Interviewer: The target is the FDX-ACB domain of the phenylalanine--tRNA ligase beta subunit from Campylobacter jejuni: SKFPAITRDLSVLIPKGFEYNQIKNCIEELNLEILENFRLVDIYSDENLKEFYSITISFSFRDINKTLEDNQVNECMDKILNTLKNLGLDLR

The starting antibody Fv, with heavy (HC) and light (LC) chains each numbered sequentially, is: VH: QVQLVQSGSELKKPGASVRISCKASGYTFTNYAMNWVRQAPGQGLEWMGWITTLAGKTTYAQAFTGRFVFSLDTSVNTAYLQINSLEAGDTAVYYCARDSRNFLDELEYWGQGTLVTVSS VL: QSALTQPPSASGSPGQSVTISCTGTSSNIGRRNYVSWYQQHPGSAPKLIIYEVSKRPSGVPDRFSGSKSGNTASLTVSGLQAEDEADYYCSSSDHSFILVFGGGTKLTVL

A model of the two together, with the target as the first chain:
């Protein structure tokens, strides 16, 4: 592509027993045009997290026809954060 | 097809408790937070707070931290508002309203409202 | 939590246009594009008529329009009809997702 991607990462605390696919499906249902992909890039667990594990999701934003503005990406991130809020999930 | 159906009106005395139900249908219940909104007679809308339906996390507006309790029964897709130690000032219509995932800070679907009357 | 200020009443004759204001702060209206408007007829639940400042849900007539300038959002009802007589509420939130409603405006159709 001749226009660069903008990447944003979020780290999320997940209760044990909660499935990533529910997060993935809810984000996909947003149908954000400039969201090129997102993927699980890290899973972290240790004794200190007890009933939680931590995941990091990396979001890649691109428009193949023009350079993105920060406010376009920020609006998408707001919708993603609202999705996490509705699921009751905290950022790490 | 999204539908929120609330329990019927209530007449209570001061000091009693009441529990209002809000049964949801037409969507995946655990994907959307449920909000509660109060409207006293002749007054405007007051946001009371929300409960996330998967995790059960509650957020209460400052004026509603105490006698007001949000809860759920996910097996029947129902949210509840309990009001304890009722006062005359609790007389109002109480609405449940579903949060929108795609549109920030708006309530697209509302229950029909439940009138609670608190009278001696 | 920030209050949103609306005029308590507005009026117009059939066919006219009426604009209802909703004034907040830079943190909930000025720098954000997430203002909503609700119409409420007596005895009924509120109905969402405008979201994201200016967008209409399906089924809402295009004579309802929204805008903002600075810290003030506006709802305009053009081609006023008798059934537009209702209470109108704006809403927004700050960055913490705490929702706030305006005090409401009673629109009378003369």

Designer: All structures and binding outcomes here are computed predictions rather than measurements.

Interviewer: What happens with HC A55L/D99S/R101L?

Designer: It is inferior by the score to the starting design, which remains the parent. The mutations remove two salt bridges, HC D99 to target K85 and HC R101 to target E29, and enlarge HC A55 beside target G88. Losing those charge pairs may hurt, but there is no reliable pose to check.

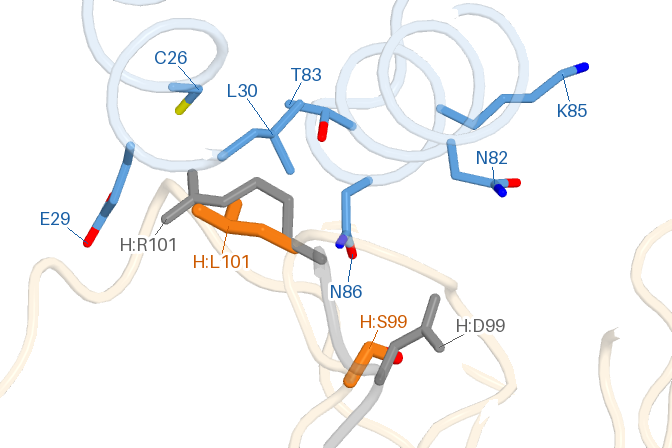
HC R101L and D99S near target E29, T83 and K85, with old side chains gray, new ones orange and target residues blue. The close-ups each come from a single predicted structure, whose polar contacts are dashed; the text goes by what most predictions agree on, which may be fewer bonds.

Interviewer: How about HC Y32H with LC Y34P?

Designer: By the score, that is far inferior. HC Y32 only grazes target N86, while LC Y34 hydrogen-bonds to target D78. Proline cannot make that bond and may distort the loop, though the variant's placement is uncertain.

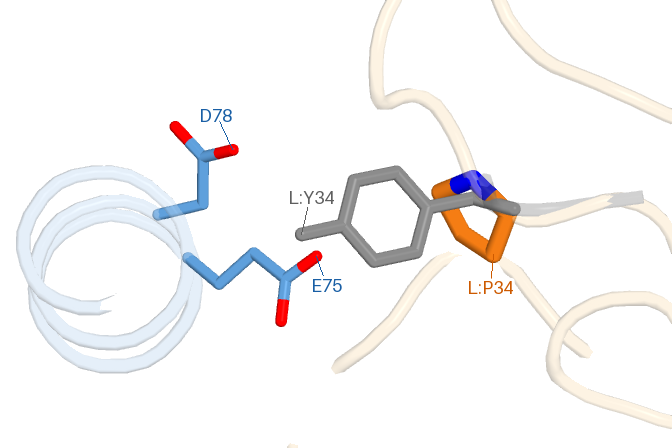
LC Y34P laid onto the parent's pose, near target E75 and D78.

Interviewer: And HC N31I/D99P/R101L?

Designer: This step is also far inferior by the score. Nonpolar residues replace both CDR-H3 salt-bridge partners and the asparagine that hydrogen-bonds to target Q22. No dependable pose emerges, and the three effects cannot be separated.

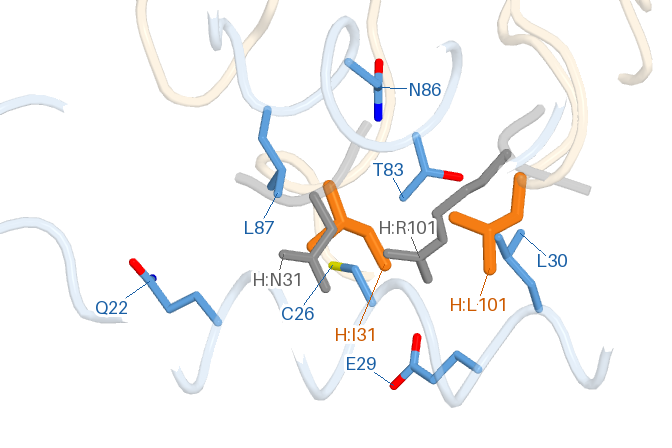
HC R101L and N31I with target Q22, C26 and E29.

Interviewer: What does HC T58I/R101F with LC R31Y do?

Designer: It comes out far inferior by the score, without a trustworthy pose. Of the original residues, only HC R101 steadily touches the target, at C26, T83 and E29. That makes swapping its flexible, charged side chain for a rigid ring the main suspect.

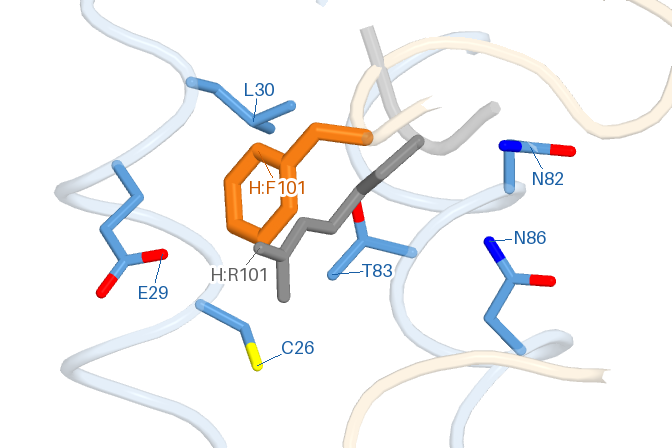
HC R101F beside target C26, E29 and T83.

Interviewer: What about HC K57R with LC Y34W?

Designer: The score is about level, so the parent stays. Arginine keeps the lysine's contact with target G88 and its salt bridge to D90. Tryptophan rests against target D78 without the tyrosine's hydrogen bond, while LC R32 gains a salt bridge to that aspartate, perhaps compensating.

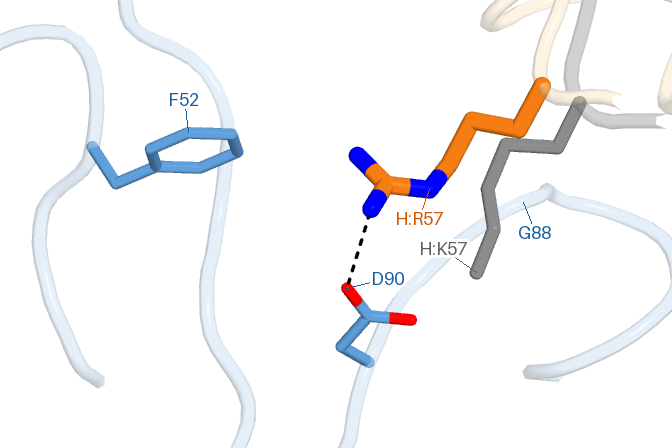
HC K57R with target G88 and D90.

Interviewer: How does HC N31H with LC E52D/F97Y fare?

Designer: The score rates it far inferior. In the parent, HC N31 bonds to target Q22, LC E52 brushes target K79, and LC F97 lies against target N82 and K85. The substitutions look mild, and without a credible pose the contacts do not explain so large a drop.

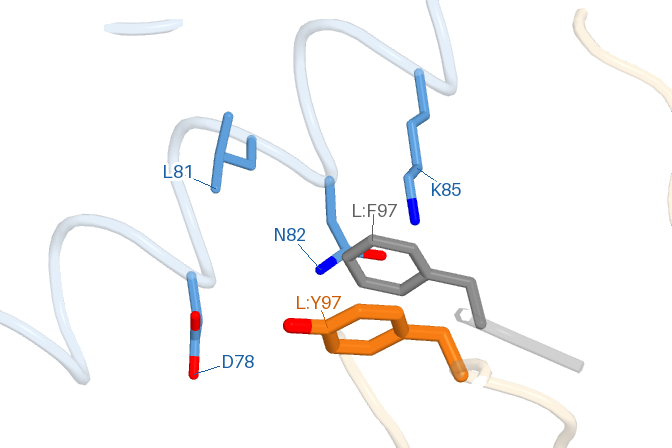
LC F97Y among target L81, N82 and K85.

Interviewer: And HC A55L with LC R31Y?

Designer: That pair is superior by the score and becomes the parent. HC L55 keeps the contact with target G88 and reaches P15, whose nonpolar ring suits leucine. LC 31 has no stable contact before or after. Elsewhere, HC L104 meets target K79 and LC R32 forms a salt bridge to target D78. The leucine is a plausible contributor, but it is not isolated. Both mutations also appear in earlier inferior combinations, so a poor combination does not condemn each member.

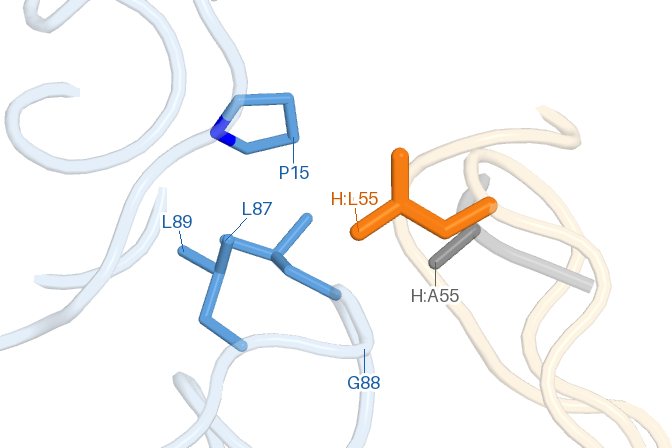
HC A55L next to target P15 and G88.

Interviewer: What comes of HC T52N with LC Y31G/Y34H?

Designer: The result is far inferior by the score, with no reliable placement. HC T52 sits against target N86, L87 and G88, where asparagine may fit poorly. Histidine may also miss LC Y34's hydrogen bond to target D78, and glycine could loosen that loop.

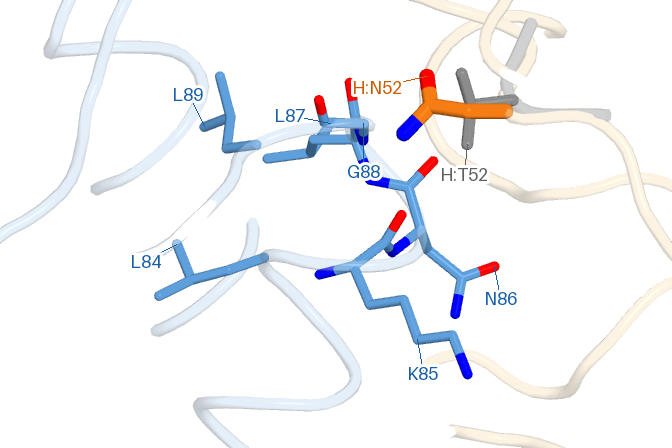
HC T52N overlaid on the parent's pose, by target N86, L87 and G88.

Interviewer: What about HC R101L with LC Y34F/L99I?

Designer: It is superior by the score, and all three carry forward. In this parent HC R101 no longer pairs with target E29 and merely skims L30, so there may be little to lose. Leucine settles against target T83 and N86, with a backbone hydrogen bond to N82, and HC N102 gains a bond to the backbone of target L30. LC F34 still touches target D78 without the hydrogen bond, while LC 99 stays out of steady contact.

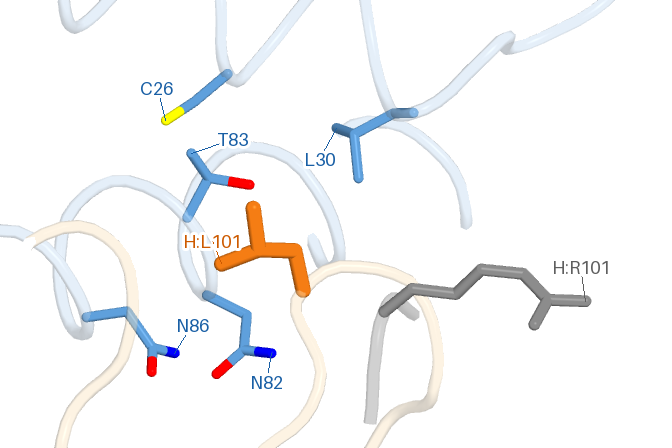
HC R101L near target N82, T83 and N86, with the old binder laid onto the new pose.

Interviewer: How does HC T30A/L55F/L101F compare?

Designer: By the score it is inferior. HC F55 retains target P15 and F18 but loses G88, and HC F101 trades target N82, T83 and N86 for E29. HC 30 stays marginal. Despite new hydrogen bonds to target N82, packing is lost at HC N31, A33 and K57, suggesting that the rings are too bulky.

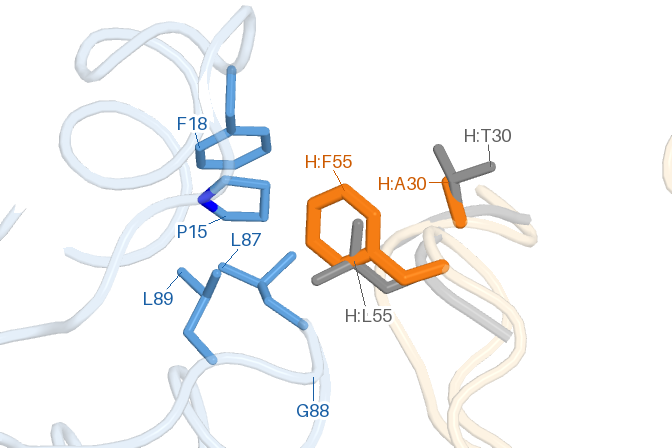
HC L55F and T30A with target P15, F18, L87 and G88.

Interviewer: And HC T58I/L101P/F103K?

Designer: This combination is superior by the score and is the new parent. HC P101 nestles against target N82, T83 and N86, while HC 58 and 103 have no lasting contact in either form. Hydrogen bonds from HC 100 and 101 to target N82, and from HC N102 to target L30, disappear, so contacts alone do not explain the gain. Proline may hold CDR-H3 in a suitable shape.

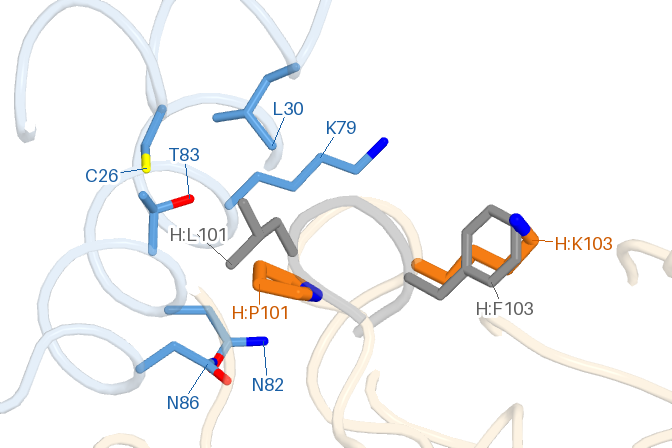
HC L101P and F103K with target N82, T83 and N86.

Interviewer: What does HC N31D/P101N with LC R32L give?

Designer: A design far inferior by the score, whose pose is uncertain. In the parent, HC N31 touches target C26, and LC R32 touches target N74 and pairs with D78. Leucine cannot keep that salt bridge. Adding a charge beside target C26 and giving up proline's rigidity may also cost.

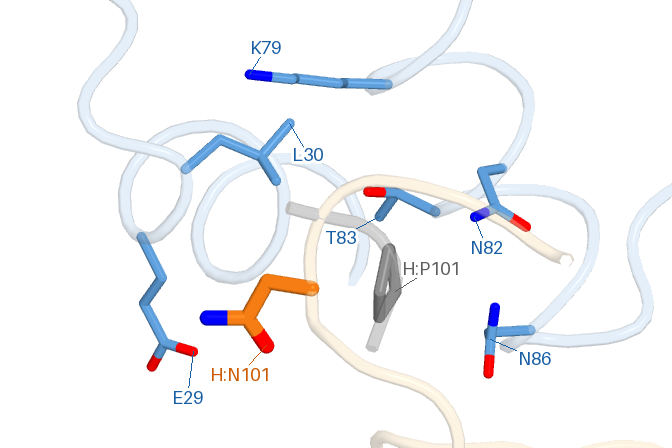
HC P101N placed on the parent's pose, near target N82, T83 and N86.

Interviewer: How about HC N31S/L55A?

Designer: That step is inferior by the score. Serine only grazes target C26, N86 and L87, and alanine exchanges leucine's packing against target P15, F18 and G88 for faint touches at L87 and G88. Both side chains seem too short to fill their sites.

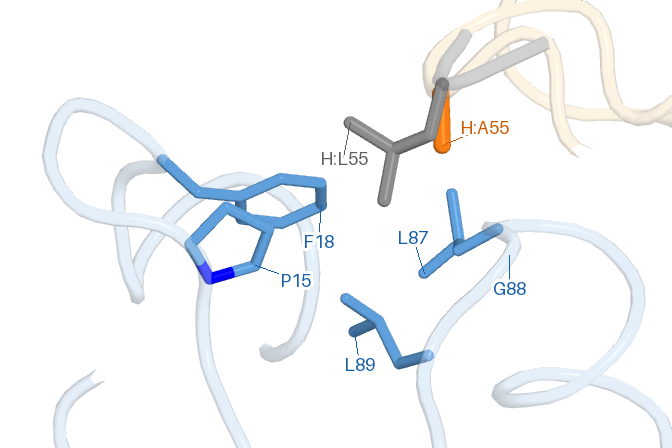
HC L55A facing target P15, F18 and G88.

Interviewer: And HC L55D/D105N with LC R32D?

Designer: It is far inferior by the score and cannot be placed confidently. In the parent's arrangement, one new aspartate would face nonpolar target P15 and F18, and the other could repel target D78, which the arginine attracts. HC D105 has no steady contact to lose.

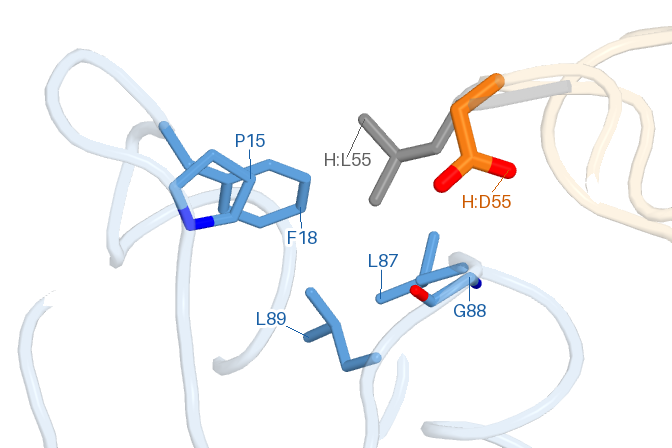
HC L55D beside target P15, F18 and G88.

Interviewer: What happens with HC D105N and LC F34Y?

Designer: They roughly tie with the parent by the score and are not kept. Tyrosine restores the hydrogen bond to target D78, and HC N105 lightly touches target N82 and K85. The hydroxyl thus looks optional, and the previous step's drop more likely comes from the two new aspartates.

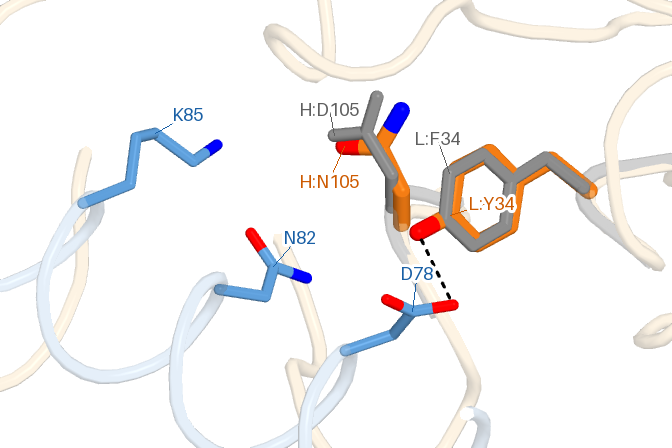
LC F34Y and HC D105N with target D78, N82 and K85.

Interviewer: What about HC T52F/P101S with LC F97E?

Designer: The score puts it far inferior, with no dependable pose. Phenylalanine may crowd target N86 and G88 where threonine fits, and serine gives up proline's ring against target N82, T83 and N86. Glutamate puts a charge where LC F97 covers target L81, N82 and K85. Any of these could contribute.

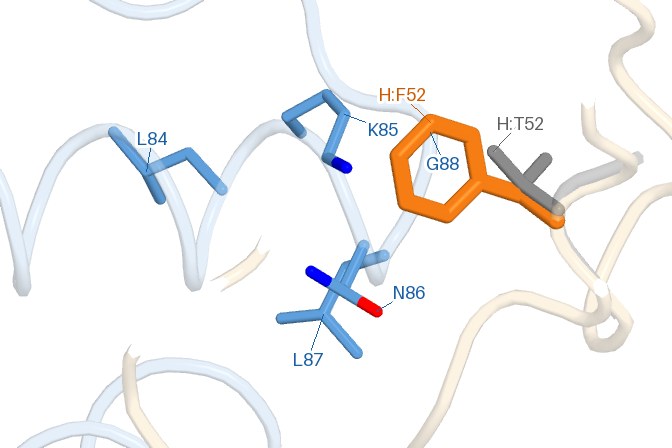
HC T52F superimposed on the parent's pose, near target N86 and G88.

Interviewer: Which design is best overall?

Designer: The one carrying HC A55L/T58I/R101P/F103K and LC R31Y/Y34F/L99I. It is far superior to the start by the score, with a confidently predicted interface: VH: QVQLVQSGSELKKPGASVRISCKASGYTFTNYAMNWVRQAPGQGLEWMGWITTLLGKITYAQAFTGRFVFSLDTSVNTAYLQINSLEAGDTAVYYCARDSPNKLDELEYWGQGTLVTVSS VL: QSALTQPPSASGSPGQSVTISCTGTSSNIGYRNFVSWYQQHPGSAPKLIIYEVSKRPSGVPDRFSGSKSGNTASLTVSGLQAEDEADYYCSSSDHSFIIVFGGGTKLTVL

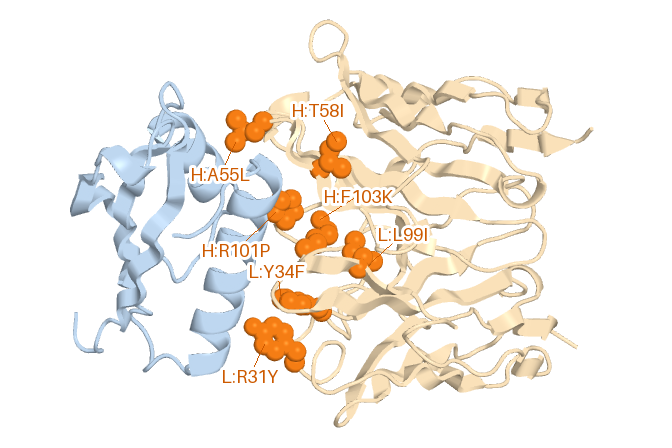
The whole final complex, target pale blue and binder pale orange, with side chains that differ from the start as orange spheres.

Interviewer: What does this target want from a binder?

Designer: The predictions favor compact packing along the target helix from N74 to L87. HC P101 covers target N82, T83 and N86, small HC A33 and T52 adjoin N86, and HC L104 meets D78 and K79. Aromatic HC W50 and LC F97 lie against target K85, and either phenylalanine or tyrosine serves at LC 34. Nearby, leucines at HC 54 and 55 cover the nonpolar patch of target P15 and F18.

They also favor complementary charges: HC D99 for target K85, lysine or arginine at HC 57 for target D90, LC R32 for target D78, and LC E52 for target K79.

Since every step combines mutations, the warnings are inferences. The predictions disfavor designs that remove the charge at HC 99 or LC 32, put phenylalanine or small polar residues at HC 101, or replace HC N31, HC T52 or LC F97. At HC 55, they favor leucine over a smaller, aromatic or acidic side chain.